# Side-chain substitutions in a minibinder against a YwqK family antitoxin

Target sequence: MGLFEWIVLGQIMLLLYASNHITKQLGFIFEKLNEQTPIISIEDLVEREGLKYVKFTDIPLTGPAEGKDEDGFFVKRNYKDGKLNGVYEYYDNKGQLDSKRTYRNGELV

Starting binder sequence: SRRERRELKADLRDSRQSYSNYRAKVARGGLDPAEAAFHISLLNNMAEKLQAAGVDIFPIPLDADPDDVFELQDRVEQALLERLAAL

Co-folded model of the target and the binder:
């Protein structure tokens, strides 16, 4: 195997390494972006005209919210356009999932 | 118990939301039979849960008229309020 073939093989290996590295960095970046999605505290929610808003805002909430409910249970809620949408989880005082309900457009499904 | 109170509060909240949505759709005149049957099926599930708990309450046909649906909705809400008050 001559010098030219060794140079070509080296270039191919560099491209494969770079491609693999770029793929891993994209995966890491997507994971970091997902982790930075804010989770709103239930304490910061207010209800206006049947829709949930983050207090001091005019945009109905879309996204997750969590915190203690009025009965002292830790809950995780999902909203879309100010209405419950997706999974609503209740946790017990040991931090274990106790029950859940699923909603679509504010209605239990 | 505290867990039982939470569940009754959730049942009451979910029932009120579903009933309000059904009544608004009936008032607009656009509720198709499949959508109505879905709402009635959820209402019947709650009625059966209350019946199992000893409440004198019964499910209705999935093609019931809105007035019959409203009557059961009111009966269910009253039963949930009474059970919650008894805790």
């Amino acid at each position: 195997m001559g010098l030219f073939e060794w140079i070509v093989l080296g270039q191919i290996m560099l491209l494969l390494y770079a491609s693999n590295h770029i793929t891993k960095q994209l995966g890491f970046i997507f994971e970091k972006l997902n982790e930075q999605t804010p989770i709103i505290s239930i304490e910061d929610l207010v209800e206006r005209e049947g829709l949930k808003y983050v207090k001091f805002t005019d945009i109905p909430l879309t996204g997750p919210a969590e915190g203690k409910d009025e009965d002292g249970f830790f809950v995780k809620r999902n909203y879309k356009d100010g209405k419950l949408n997706g999974v609503y989880e209740y946790y017990d005082n040991k931090g274990q999932l106790d029950s859940k309900r699923t909603y679509r457009n504010g209605e239990l499904v | 118990s505290r867990r039982e109170r939470r569940e009754l509060k959730a049942d009451l909240r979910d029932s009120r939301q579903s009933y309000s949505n059904y009544r608004a759709k009936v008032a607009r005149g656009g509720l198709d039979p499949a959508e109505a049957a879905f709402h009635i099926s959820l209402l019947n599930n709650m009625a059966e849960k209350l019946q199992a708990a000893g409440v004198d309450i019964f499910p209705i046909p999935l093609d019931a008229d809105p007035d019959d649906v409203f009557e059961l909705q009111d009966r269910v809400e009253q039963a949930l309020l009474e059970r919650l008050a008894a805790l």

The target was a YwqK family antitoxin from Rhodospirillales, possibly a single domain of it, and the binder was an 87-residue helical minibinder. All structures and outcomes described here were computed, and none was measured experimentally.

The site lay mainly on the target's strands and mixed charged with aromatic side chains. Along the binder's first helix, R2, R3, R6 and K9 faced a patch containing target D71, F73 and D98. Further along, binder E7, D11 and D14 formed salt bridges with target R101.

## Round 1

The substitutions R2->A and E7->L gave a poorer predicted binder than the starting design. Binder R2 had hydrogen-bonded to the target backbone at D71 and G72, while E7 had engaged target S99 and R101. Neither replacement side chain can make such polar contacts, although the variant's placement was uncertain.

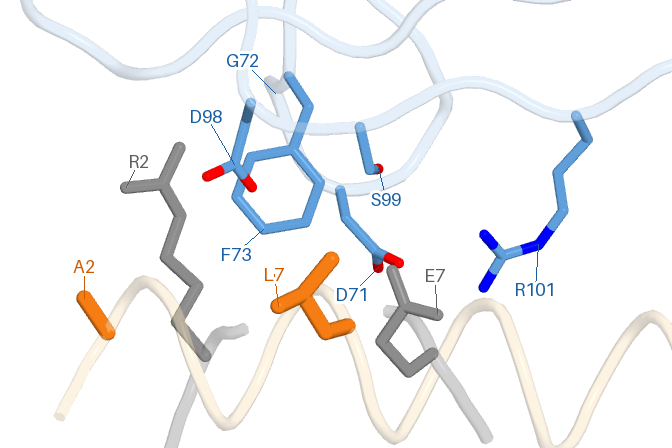
R2->A and E7->L near target D71, G72, S99 and R101, with old side chains gray, new ones orange and target residues blue. Throughout, dashed lines are the polar contacts of just the one model drawn; a bond that most other predictions lack is treated as absent in the text.

## Round 2

With R2->Q, R3->H and D14->S, predicted binding was reduced. No reliable pose emerged, but the changes probably cost two salt bridges, from binder R3 to target D98 and from binder D14 to target R101.

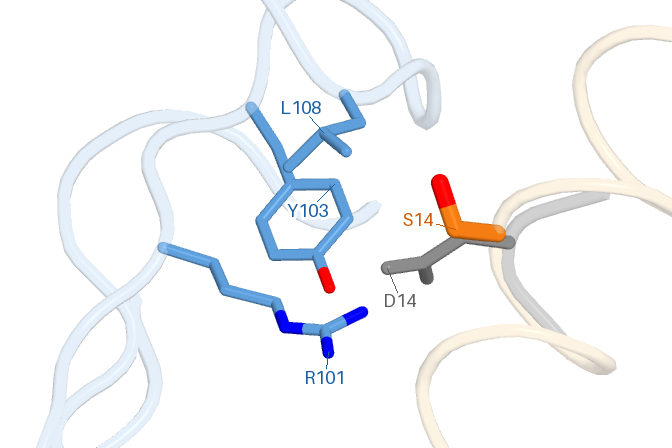
D14->S overlaid on the earlier pose, beside target R101, Y103 and L108.

## Round 3

Combining D14->Y and S18->N weakened predicted binding and left the pose unresolved. Binder D14 had engaged target R101, Y103 and L108, whereas S18 only grazed target E107. Losing the compact acid seemed the likelier cause.

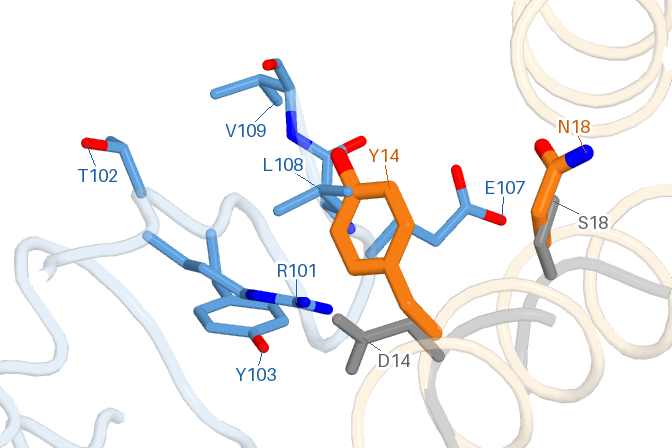
D14->Y and S18->N overlaid on the earlier pose, near target R101, Y103 and E107.

## Round 4

R3->K with R6->K made a poorer predicted binder, with no dependable placement. Both arginines had paired with target D98, and R6 had also rested against target F73 and Y90. Because lysine preserves charge, arginine's reach or flat guanidinium group may have mattered.

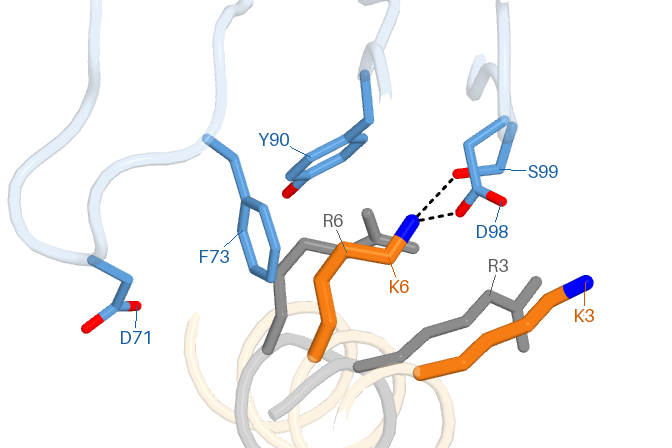
R3->K and R6->K beside target F73, Y90 and D98.

## Round 5

After E7->D and L42->N, predicted binding was much stronger. The shorter D7 only grazed target R101, giving up the glutamate's bonds to target S99 and R101, and position 42 lost its slight contact with target L108. Binder R6 also released target S99.

Meanwhile, binder R3, R5 and A10 gained packing against target F73, D71 and R101, respectively. The helix may have settled more favorably, though neither substitution could be credited alone. Both were carried forward in the best design so far.

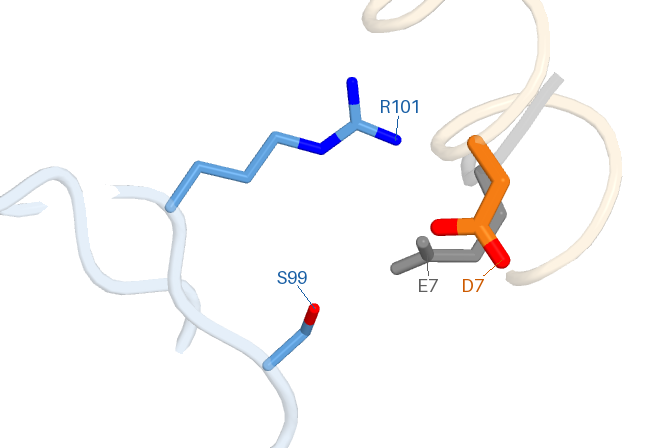
E7->D beside target S99 and R101.

## Round 6

R3->K, S18->L and H39->F greatly reduced predicted binding relative to the round 5 design. Binder R3 had contacted target F73 and D98, while S18 and H39 had brushed target E107. The new pose was uncertain, but hydrophobic groups beside that acid may have compounded the arginine's loss.

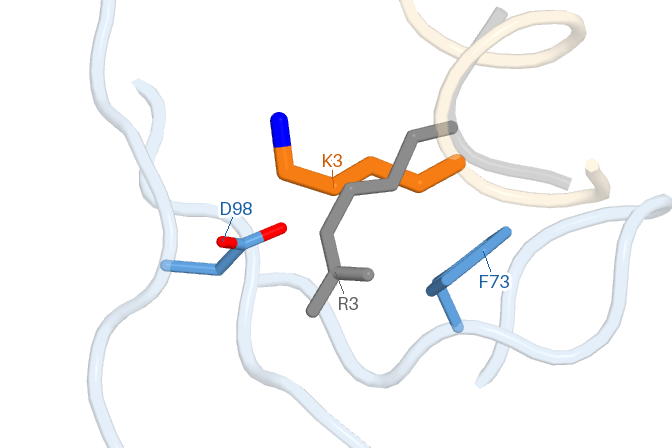
R3->K beside target F73 and D98.

## Round 7

The variant carrying R2->A, L31->K and N42->V was a poorer predicted binder. A2 still touched target F73 but lacked the arginine's hydrogen bonds, and binder positions 31 and 42 made no lasting contact before or after. Binder R3 and R13 lost packing against target F73 and L84, respectively, which may have contributed.

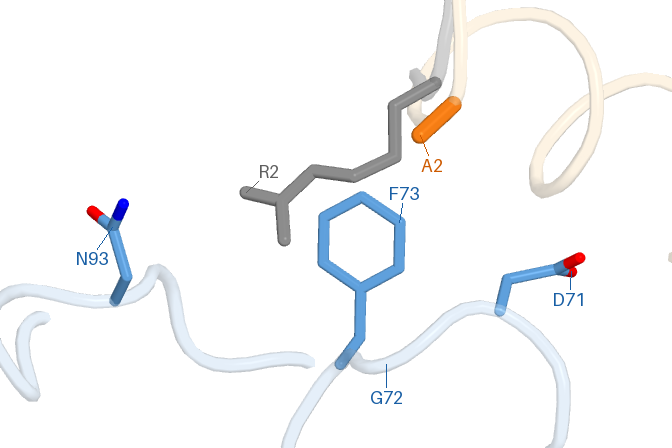
R2->A near target D71, G72 and F73.

## Round 8

R2->Y and R5->I left predicted binding much weaker. Y2 retained contact with target F73 without the backbone hydrogen bonds, and I5 did not hold target D71. Binder R13 gained a hydrogen bond to target Y90, but K9 lost a salt bridge to target E70, and R3 and R13 lost packing. Removing positive charge beside this acidic loop was plausibly costly.

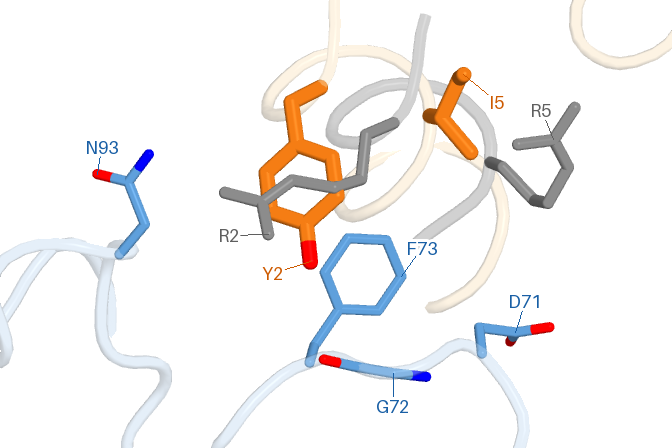
R2->Y and R5->I near target D71, G72 and F73.

## Round 9

K9->G together with D11->Q produced a far poorer predicted binder that could not be placed reliably. Binder K9 had paired with target E70 and D71, and D11 with target R101. Neutral replacements cannot form those bridges, and glycine may also have loosened the helix.

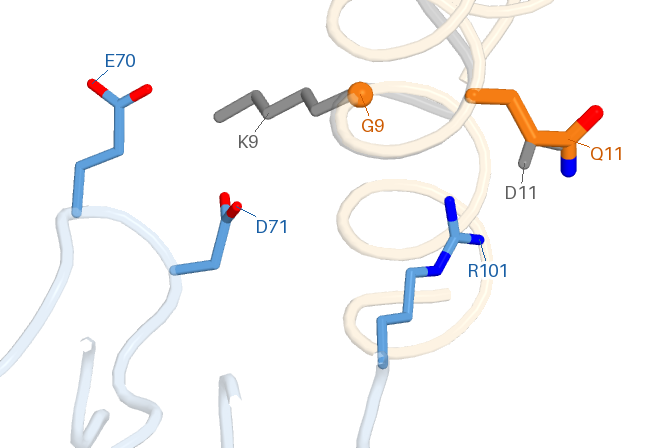
K9->G and D11->Q overlaid on the earlier pose, near target E70, D71 and R101.

## Round 10

With R3->Y and D11->Q, predicted binding fell sharply. The original residues had formed salt bridges with target D98 and R101, respectively. Neutralizing both probably undermined two anchoring points, although no trustworthy pose was available to show this.

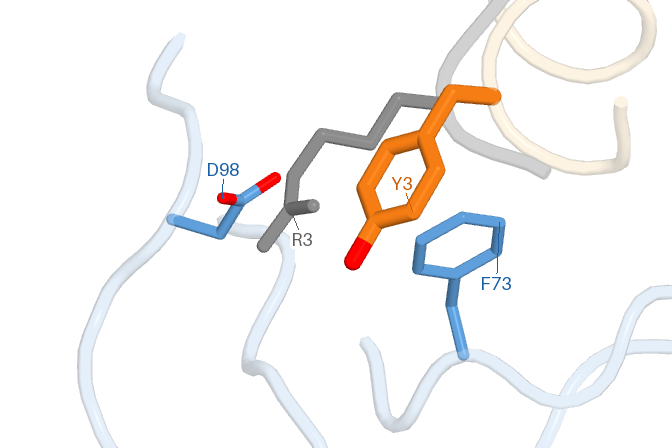
R3->Y beside target F73 and D98.

## Round 11

R6->F, A10->F and D11->E greatly weakened predicted binding, leaving the geometry unresolved. Phenylalanine could not replace the bridge from binder R6 to target D98. Binder A10 and D11 had both met target R101, where larger side chains may have caused crowding.

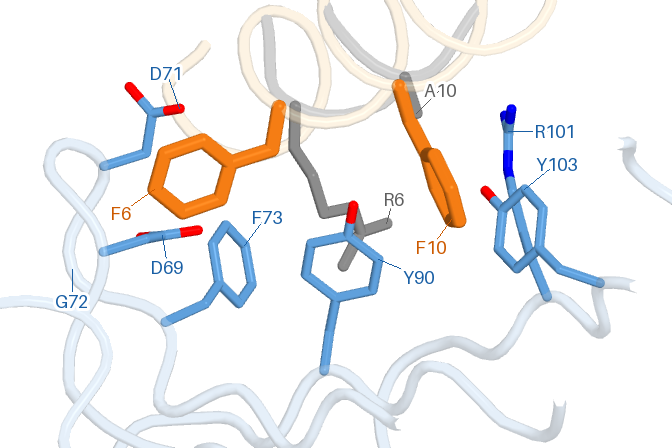
R6->F and A10->F overlaid on the earlier pose, near target F73, Y90 and R101.

## Round 12

The pair R6->E and K9->F yielded a much poorer predicted binder with no settled pose. The charge reversal presumably turned attraction to target D98 into repulsion, while phenylalanine offered no charge for target E70 and D71.

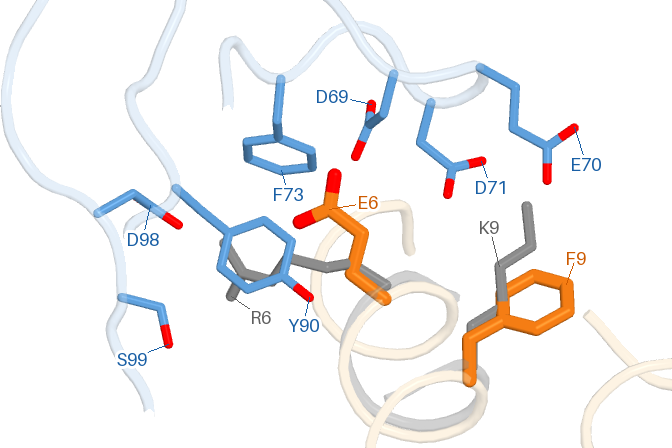
R6->E and K9->F overlaid on the earlier pose, near target E70, D71 and D98.

## Round 13

Following R2->D and K9->Y, predicted binding was greatly reduced. Both basic residues had engaged the target loop spanning E70 to G72. An acid and a neutral ring probably suited that negative surface poorly, though their contacts could not be established.

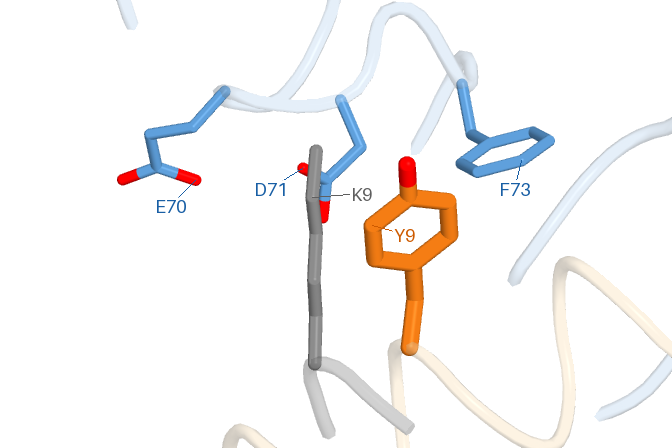
K9->Y near target E70, D71 and F73.

## Round 14

R2->V and R3->H made predicted binding far weaker. V2 lay against target D71 and F73, and H3 kept contact with target F73 but lost the salt bridge to target D98. Binder K9 also lost packing against target D71. Nonpolar contact apparently could not replace the charge pair.

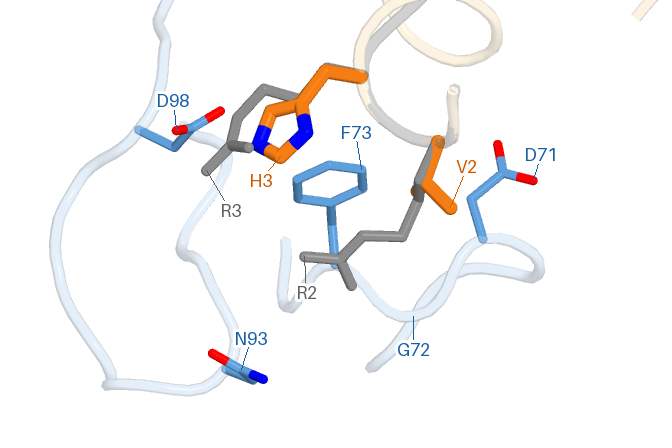
R2->V and R3->H near target D71, F73 and D98.

## Round 15

K9->R and F38->H gave a better predicted binder. R9 preserved the salt bridges to target E70 and D71 and added packing against E70, whereas binder position 38 had no stable contact in either form. Arginine's broader charged group was thus the likelier contributor, though it was not tested alone. Both substitutions entered the best design so far.

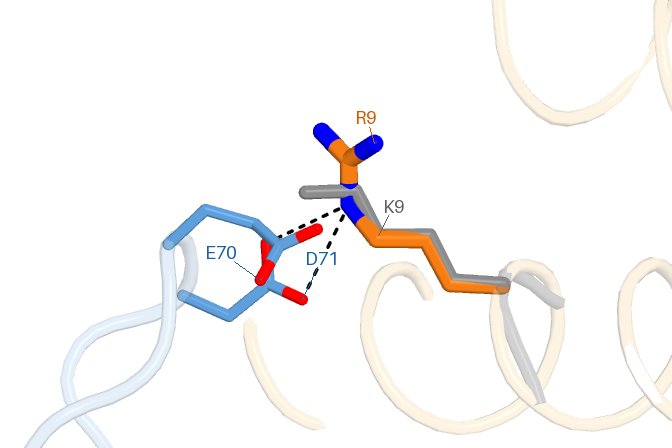
K9->R beside target E70 and D71.

## Round 16

With R9->H and A10->Q, predicted binding was much weaker than for the round 15 design. H9 touched target D71 but formed neither salt bridge. Q10 gained packing and hydrogen bonds among target Y88, Y90 and Y103, but lost the backbone hydrogen bond with target R101. The added contacts evidently did not offset these losses.

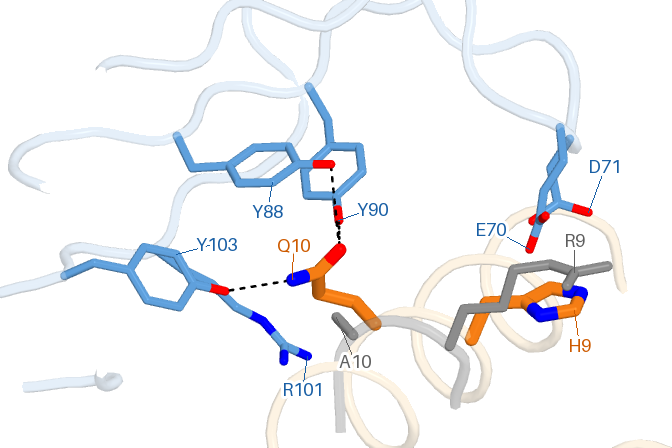
R9->H and A10->Q near target E70, D71, Y90, R101 and Y103.

## Round 17

D11->N and R13->D resulted in a far poorer predicted binder, with an uncertain pose. Binder R13 had sat near the like charge of target R101, but had also contacted target L84, Y88 and Y103. Any relief of repulsion was probably outweighed by losing that reach and the bridge from binder D11 to target R101.

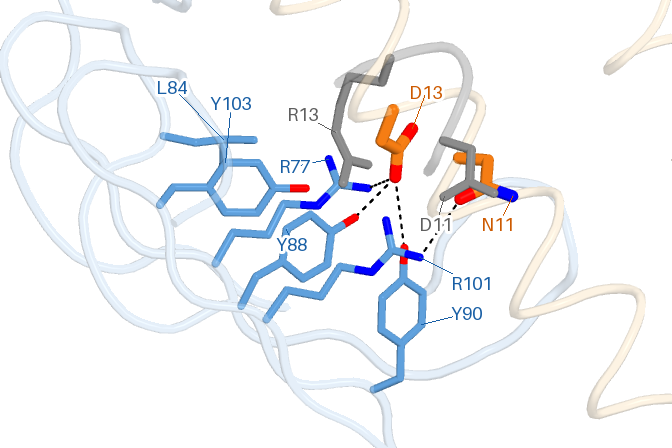
D11->N and R13->D near target L84, Y88, R101 and Y103.

## Round 18

R2->A, Y19->G and N42->L improved predicted binding, and all three were retained. A2 kept contact with target F73 while losing a hydrogen bond to target G72, and binder position 19 remained without a stable contact. The restored L42 packed against target L108, as did binder D14, although R13 lost contact with target Y88.

Binder H38 now hydrogen-bonded to the backbone of target L108 and touched target V109. Since R2->A had also appeared in poorer variants, engagement of the second helix was the more plausible explanation.

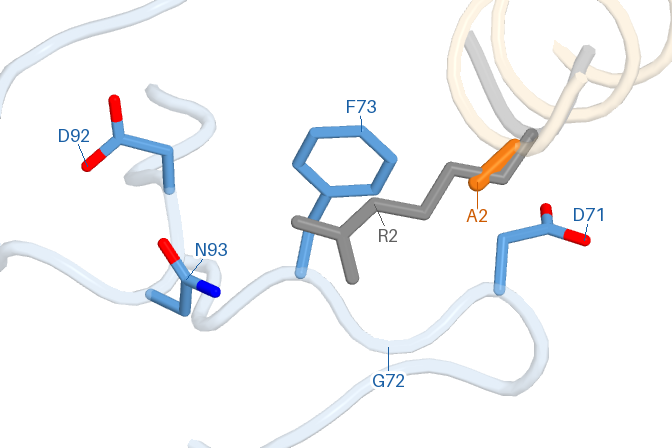
R2->A near target D71, G72 and F73.

## The final design and the target's preferences

The round 18 design was the best overall, a far better predicted binder than the start, with a confidently modelled interface. It carried R2->A, E7->D, K9->R, Y19->G and F38->H.

Final sequence: SARERRDLRADLRDSRQSGSNYRAKVARGGLDPAEAAHHISLLNNMAEKLQAAGVDIFPIPLDADPDDVFELQDRVEQALLERLAAL

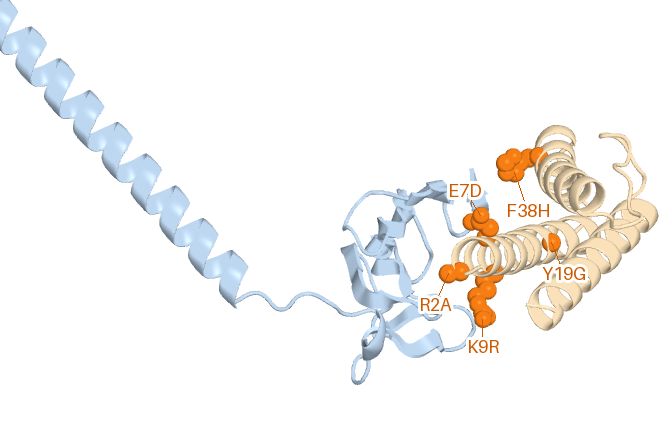
The final complex, with the target pale blue, the binder pale orange and side chains differing from the start as orange spheres.

The predictions favored a first helix with two charged regions, although every preference was inferred from combined substitutions. Arginines at binder positions 3 and 6 paired with target D98 and covered target F73, while those at 5 and 9 met the acidic loop. Aspartates at binder positions 11 and 14 held target R101, supported by a small alanine at 10 and a long arginine at 13 reaching target L84 and Y103.

At the margins, the favored design had alanine at position 2, aspartate at 7 and asparagine at 21, the last bonding to target E107. On the second helix, histidine at 38 and leucine at 42 extended the interface across target L108 and V109. The predictions disfavored variants that neutralized or reversed the central charges, exchanged arginine for lysine at binder positions 3 and 6, or enlarged position 10.